User: The target is a DUF1330 domain-containing protein from Serratia: MTAYVIFIREKTLDQSEMDIYAEKITSTLPNVPIQMLSAYSRLEVFEGETPEGVVLFSFPTLEDAKVWYYSEAYQSVVKHRHAGATYRGFVVEGVT
The starting minibinder is: ESDFEKNVRILKRSLKDSDNKVAKIILKMSEKELFEIFEKVRKLMGDGAPVDSAFYERFMAETWNKAQAELIELEREEKKLGIHHQ

A model of the two together, with the target as the first chain:
């Protein structure tokens, strides 16, 4: 089943670290069909606090998403995201 | 260097050694195609919005999906033409 990764940027702490993350993230992506579904697109809040932005993308499977997230390539880059902003991040399996 | 030129330079630099098929398509995209995507993103994020990391990630996401759509169509056409003529 398709796996959906969502990163919710709650508050930017260090823009220069976010710049480094953004410049490096693409080099971490594996050679599988990934769809970029939303990236800092317009959002409307129904409930709760307003996030600064949302990134949503999909992998062919939950395992593909987990392999990417825990890969050395991504883990070397994710430090910049964690230094740059507070996030909520998770992966969910789709119905198809 | 304009914001467009900077964003394209950064994107292509991040992909230059990749064996990813989508990345290879992006590396071959024309400046005109990339500029059209960049301007689309500028309009969608609003006049006066900074060209920052969020902008770059949006630009990368739009470019990636266009290249992936092109890859899917290319592979479909190759399968139609190549498999049954061997």
């Amino acid at each position: 089943m398709t796996a959906y990764v969502i990163f919710i940027r709650e508050k930017t702490l260090d823009q220069s670290e976010m710049d480094i993350y953004a410049e490096k993230i693409t080099s971490t992506l594996p050679n599988v069909p990934i769809q970029m579904l939303s990236a800092y697109s317009r959002l409307e809040v129904f409930e709760g606090e307003t996030p600064e932005g949302v990134v949503l993308f999909s992998f062919p499977t939950l395992e593909d998403a987990k392999v990417w997230y825990y890969s050395e390539a991504y883990q070397s880059v994710v430090k910049h995201r964690h230094a740059g902003a507070t996030y909520r991040g998770f992966v969910v399996e789709g119905v198809t | 260097e304009s914001d467009f030129e900077k964003n394209v330079r950064i994107l292509k630099r991040s992909l230059k050694d990749s064996d990813n098929k989508v990345a290879k398509i992006i590396l071959k995209m024309s400046e005109k195609e990339l500029f059209e995507i960049f301007e689309k993103v500028r309009k969608l994020m609003g006049d006066g919005a900074p060209v920052d990391s969020a902008f770059y990630e949006r630009f990368m996401a739009e470019t990636w999906n266009k290249a992936q759509a092109e890859l899917i169509e290319l592979e479909r056409e190759e399968k139609k033409l190549g498999i049954h003529h061997q």
Where do they meet?

Expert: The binder's fourth helix lies across the target's Ala22, Thr26, Met36 and Tyr40, while its first helix and following loop reach Glu23 and Pro30. All structures and binding changes here are computed, not measured. Below, substituted residues are the binder's and their contact partners are the target's.

User: Ala54 and Glu57 touch Tyr40, Glu57 also Ala22, and Arg58 meets Ala39 and Ser41. Is binding lower or higher after Ala54 to Gly, Glu57 to Asn and Arg58 to Tyr?

Expert: Lower, the model predicts. Gly54 loses Tyr40, Asn57 loses Ala22 and Tyr58 only grazes its partners, so thinner packing is the likely cause.

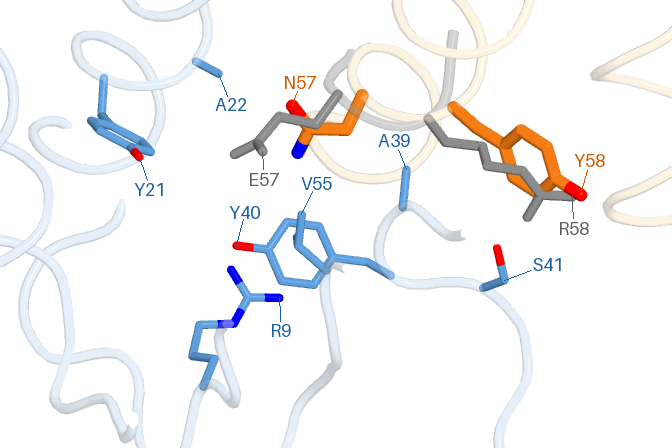
Glu57 to Asn and Arg58 to Tyr near target Ala22, Ala39 and Tyr40, with old side chains gray, new ones orange and target residues blue. Each close-up shows one of several predicted models, with close polar atoms joined by dashes; the text counts only contacts that most of the models share.

User: Met45 brushes Tyr40, and Glu70 has no lasting contact. Do Met45 to Arg and Glu70 to Lys improve on the parent sequence?

Expert: No, predicted binding is on a par. Both positions stay peripheral, and the starting design remains the parent sequence.

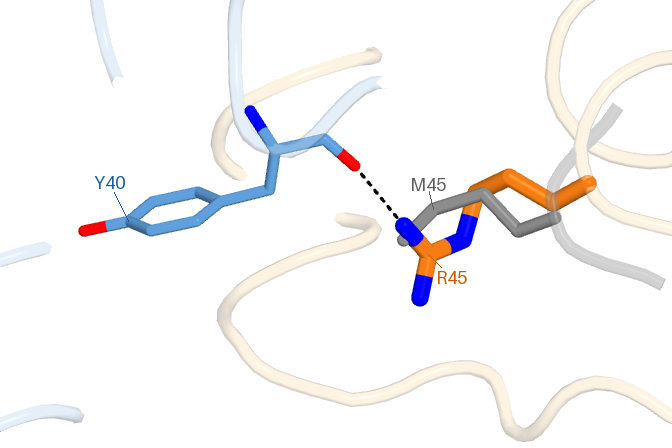
Met45 to Arg beside target Tyr40.

User: Asn20 hydrogen-bonds to Pro30's backbone, while Phe35 is off the interface. What's the verdict on Asn20 to Val with Phe35 to Leu?

Expert: Favourable: predicted binding improves, and both substitutions carry forward. Val20 rests against Pro30 and Asn31, and proline's nonpolar ring plausibly suits it. Leu35 makes no steady contact but could act indirectly.

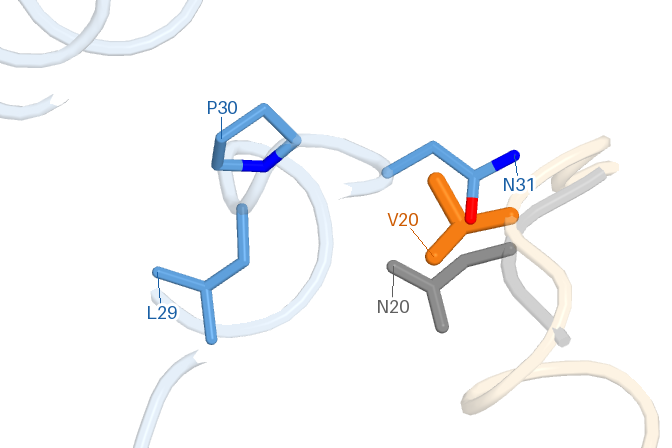
Asn20 to Val beside target Pro30 and Asn31.

User: Leu44 has no regular partner, and Glu57 lies against Ala22 and Tyr40. Would Leu44 to Lys and Glu57 to Met leave binding unaffected?

Expert: No, it is expected to rise, so both join the parent sequence. Met57 keeps those partners and adds Ile25, while Lys44 stays clear. This greasy patch probably prefers a hydrophobic side chain to a carboxylate.

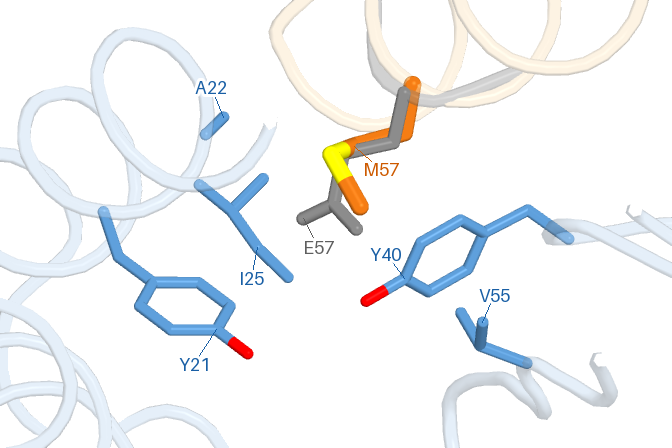
Glu57 to Met among target Ala22, Ile25 and Tyr40.

User: Ser14 skims Glu23, Thr26 and Ser27, Ala54 touches Tyr40, and Leu74 lacks a partner. Do Ser14 to Ala, Ala54 to Lys and Leu74 to Gln make the binder stick better?

Expert: Yes, modelled binding improves, and all three are kept. Lys54 retains Tyr40 and hydrogen-bonds to Glu52's backbone, despite the positive Arg9 nearby. Ala14 and Gln74 add no contacts, though the gain cannot be assigned to lysine alone.

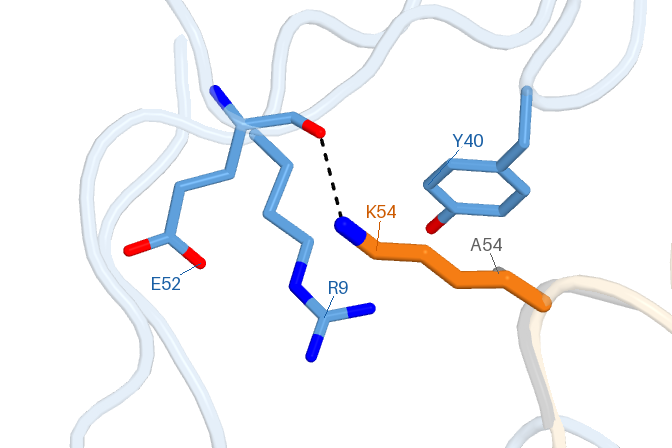
Ala54 to Lys near target Arg9, Tyr40 and Glu52.

User: Lys21's backbone bonds to Asn31, and Met60 sits against Thr26. Is Lys21 to Leu with Met60 to Leu favourable?

Expert: No, it is predicted to be unfavourable. Both contacts persist, leaving the decline unexplained.

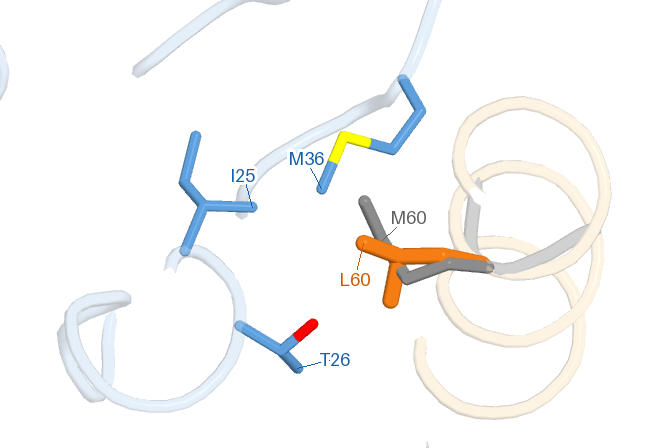
Met60 to Leu near target Ile25, Thr26 and Met36.

User: Ala61 and Asn65 touch Met36, Asn65 also bonding to its backbone, and Ile72 grazes Gln35. Is binding lower or higher after Ala61 to Lys, Asn65 to Ala and Ile72 to Gly?

Expert: Much lower, by prediction. Ala65 and Gly72 lose touch, while Lys61 spreads across Met36, Ser38 and Ala39. The missing hydrogen bond, crowding by lysine and a glycine-loosened helix could all contribute.

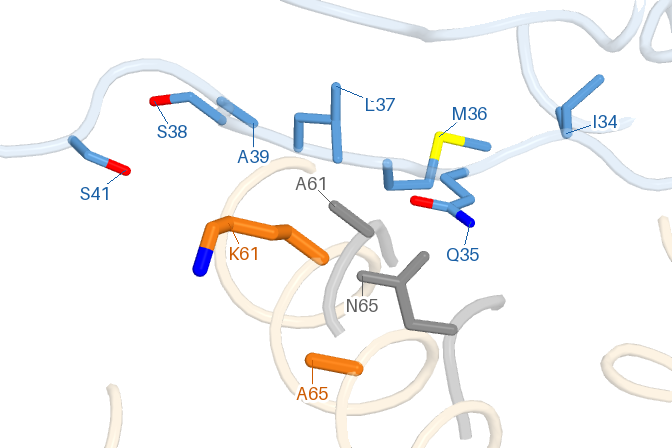
Ala61 to Lys and Asn65 to Ala near target Met36, Ser38 and Ala39.

User: Arg58 contacts Ala39, Met60 contacts Thr26, and Trp64 covers Leu29 and Met36 while bonding to Ile34's backbone. Do Arg58 to Glu, Met60 to Ile and Trp64 to Arg beat the parent sequence?

Expert: No, predicted binding falls sharply. The model cannot place this variant reliably, so its contacts are unknown. Putting a charge in tryptophan's hydrophobic seat is one plausible cause.

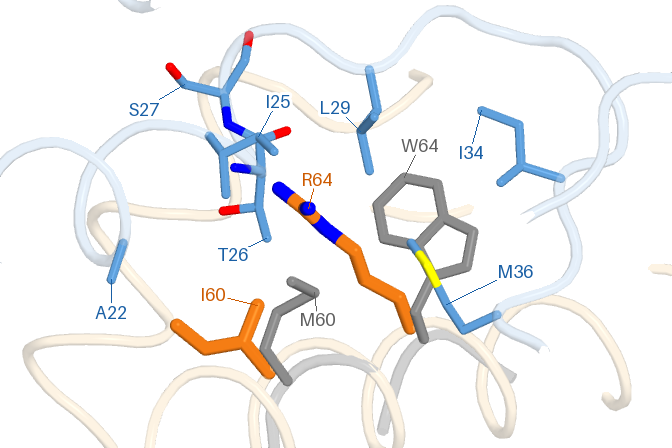
Trp64 to Arg and Met60 to Ile, overlaid on the parent's pose, near target Thr26, Leu29, Ile34 and Met36.

User: Lys54 meets Tyr40 and Glu52, Met57 spans Ala22, Ile25 and Tyr40, and Trp64 meets Leu29, Ile34 and Met36. What's the verdict on Lys54 to Val, Met57 to Ile and Trp64 to Tyr?

Expert: Neutral: computed binding is about unchanged, and the parent sequence stays. Tyr64 preserves the packing and backbone bond, suggesting another aromatic donor can serve. Val54 and Ile57 keep Tyr40 but lose Glu52 and Ile25 respectively, and the binder's Gln68 loses its bond to Ile34. New binder contacts, including Tyr56 bonding to target Thr26, may compensate.

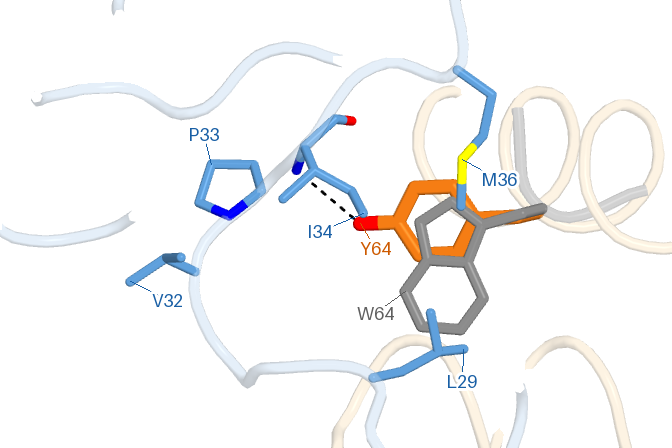
Trp64 to Tyr among target Leu29, Ile34 and Met36.

User: Val20 touches Pro30 and Asn31, Arg58 touches Ala39, and Gln68 meets Pro33 and bonds to Ile34's backbone. Would Val20 to Ala, Arg58 to Thr and Gln68 to Glu leave binding unaffected?

Expert: No, it is expected to drop. Ala20 keeps only Pro30, and Thr58 bonds to Ala39's backbone. Glu68, lacking glutamine's amide donor, loses its bond, as do the binder's Lys21 and Trp64. Together those losses probably outweigh the new bond.

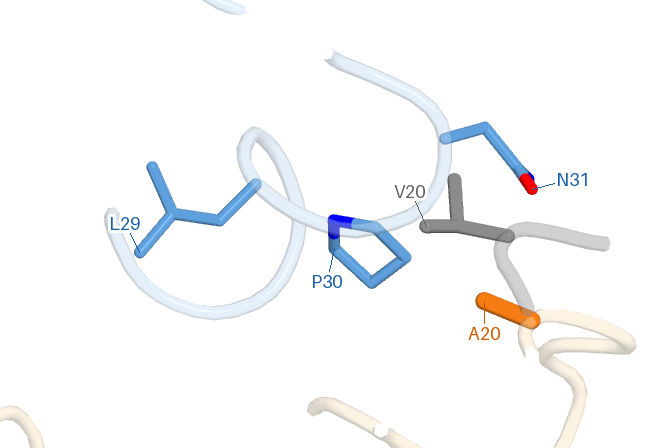
Val20 to Ala near target Pro30 and Asn31.

User: Ile10 leans on Glu23, and Val20 on Pro30 and Asn31. Do Ile10 to Glu and Val20 to Tyr make the binder stick better?

Expert: No, modelled binding is far worse. Glu10 sits near the equally negative Glu23, probably repelling it, and the bulky Tyr20 gives up Pro30.

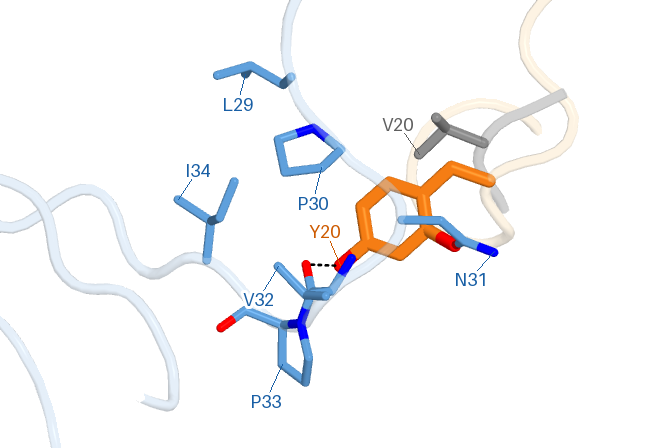
Val20 to Tyr beside target Pro30 and Asn31.

User: Ile10 touches Glu23, while Asn65 and Gln68 bond to the backbone at Met36 and Ile34. Are Ile10 to Tyr, Asn65 to Phe and Gln68 to Ser favourable together?

Expert: No, the prediction is strongly unfavourable. Tyr10 still touches Glu23, but both bonds vanish. Phenylalanine's ring cannot replace an amide's hydrogen bonding, and serine is probably too short.

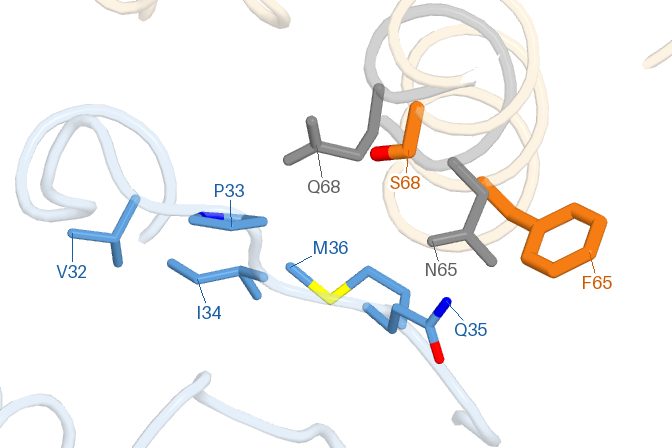
Gln68 to Ser and Asn65 to Phe along target Pro33, Ile34 and Met36.

User: Lys6 has no steady partner, Val20 meets Pro30 and Asn31, and Gln68 meets Pro33 and Ile34. Is binding lower or higher after Lys6 to Arg, Val20 to Asn and Gln68 to Arg?

Expert: Lower, according to the model. Arg6 stays clear, Asn20 regains its bond to Pro30, and Arg68 trades its partners for Gln35. The result fits a preference for nonpolar packing at 20, for glutamine at 68, or both.

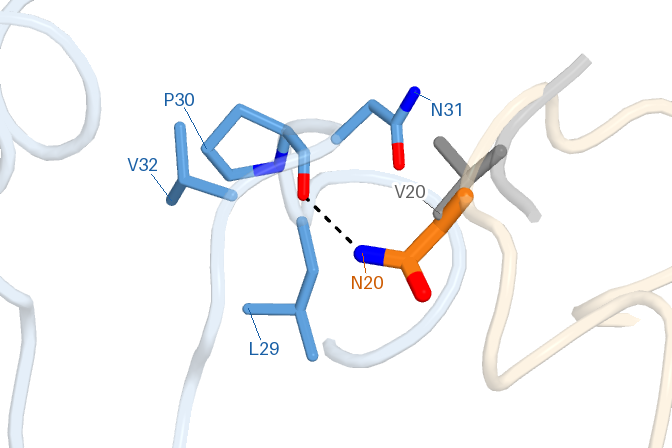
Val20 to Asn beside target Pro30 and Asn31.

User: Ala14 skims Glu23, Thr26 and Ser27, and Ile72 brushes Gln35. Do Ala14 to Gly and Ile72 to Arg improve on the parent sequence?

Expert: No, predicted binding declines. Both remain marginal, and the binder's Ser53 loses a bond to target Asp19. The contacts explain little, though glycine may destabilize the first helix.

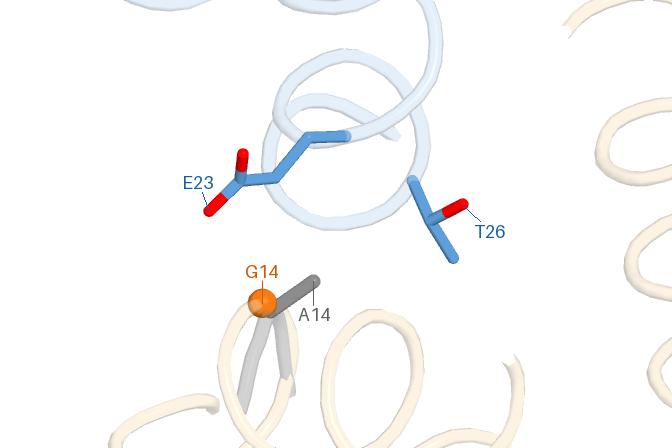
Ala14 to Gly near target Glu23 and Thr26.

User: Leu15 rests on Thr26, and Lys21's backbone bonds to Asn31. What's the verdict on Leu15 to Tyr with Lys21 to Glu?

Expert: Unfavourable, with weaker predicted binding. Both contacts survive and Tyr15 adds a bond to Thr26's backbone, so contacts offer no explanation. Both variants replacing Lys21 remove a positive charge, which might matter.

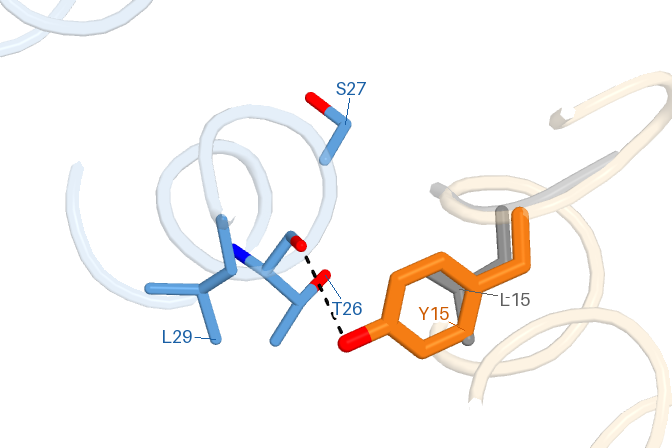
Leu15 to Tyr near target Thr26, Ser27 and Leu29.

User: Val20 touches Pro30 and Asn31, and Ser53 bonds to Gln15 and Asp19. Would Val20 to Ala and Ser53 to Asp leave binding unaffected?

Expert: Yes, essentially, in the prediction. Ala20 keeps only Asn31. Asp53 retains Gln15, touches Met18 and forms a salt bridge with Arg9, but sits near the negative Asp19, so gains and losses may cancel.

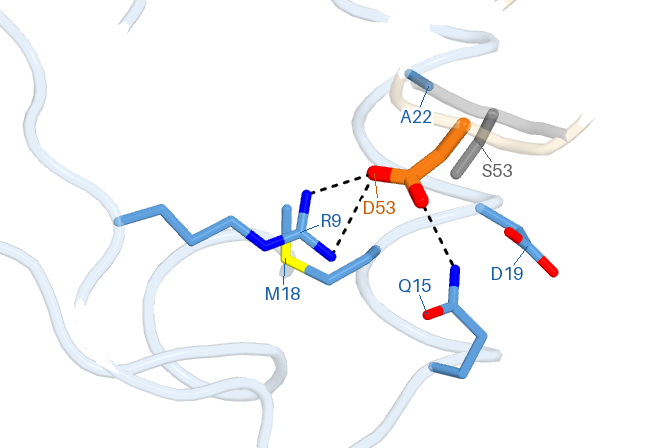
Ser53 to Asp among target Arg9, Gln15 and Asp19.

User: Which design comes out best, and what does this target want?

Expert: The parent sequence carrying Ala14, Val20, Leu35, Lys44, Lys54, Met57 and Gln74 has a confidently modelled interface and is predicted to bind far better than the start: ESDFEKNVRILKRALKDSDVKVAKIILKMSEKELLEIFEKVRKKMGDGAPVDSKFYMRFMAETWNKAQAELIEQEREEKKLGIHHQ

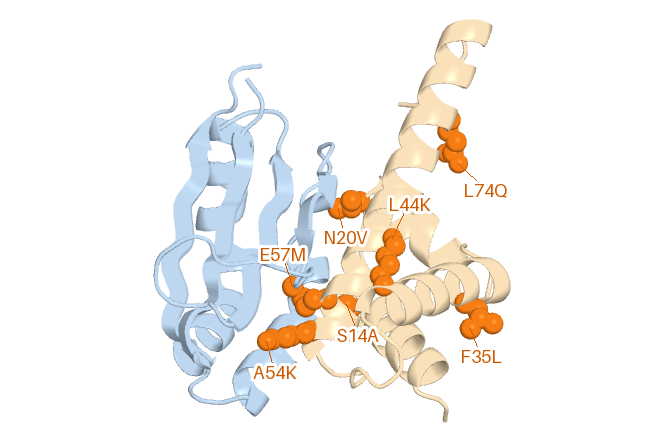
The final complex, with the target pale blue, the binder pale orange and side chains that differ from the start as orange spheres.

The predictions favor a hydrophobic centre edged by hydrogen bonds to the target's backbone, although substitutions come in groups, so each preference is an inference. On the binder, that means Met or Ile at 57 against target Ala22 and Tyr40, Trp or Tyr at 64 over target Leu29 and Met36, and a compact nonpolar residue at 20 beside target Pro30. The amides of binder Asn65 and Gln68 suit the backbone at target Met36 and Ile34, and binder position 54 takes Lys or Val against target Tyr40.

The binder's Ile10, Leu15, Lys21, Arg58, Met60 and Ala61 look best retained. The predictions argue against an acid facing target Glu23, charge at binder positions 61 or 64, a large ring at 20, and glycine in the contacting helices.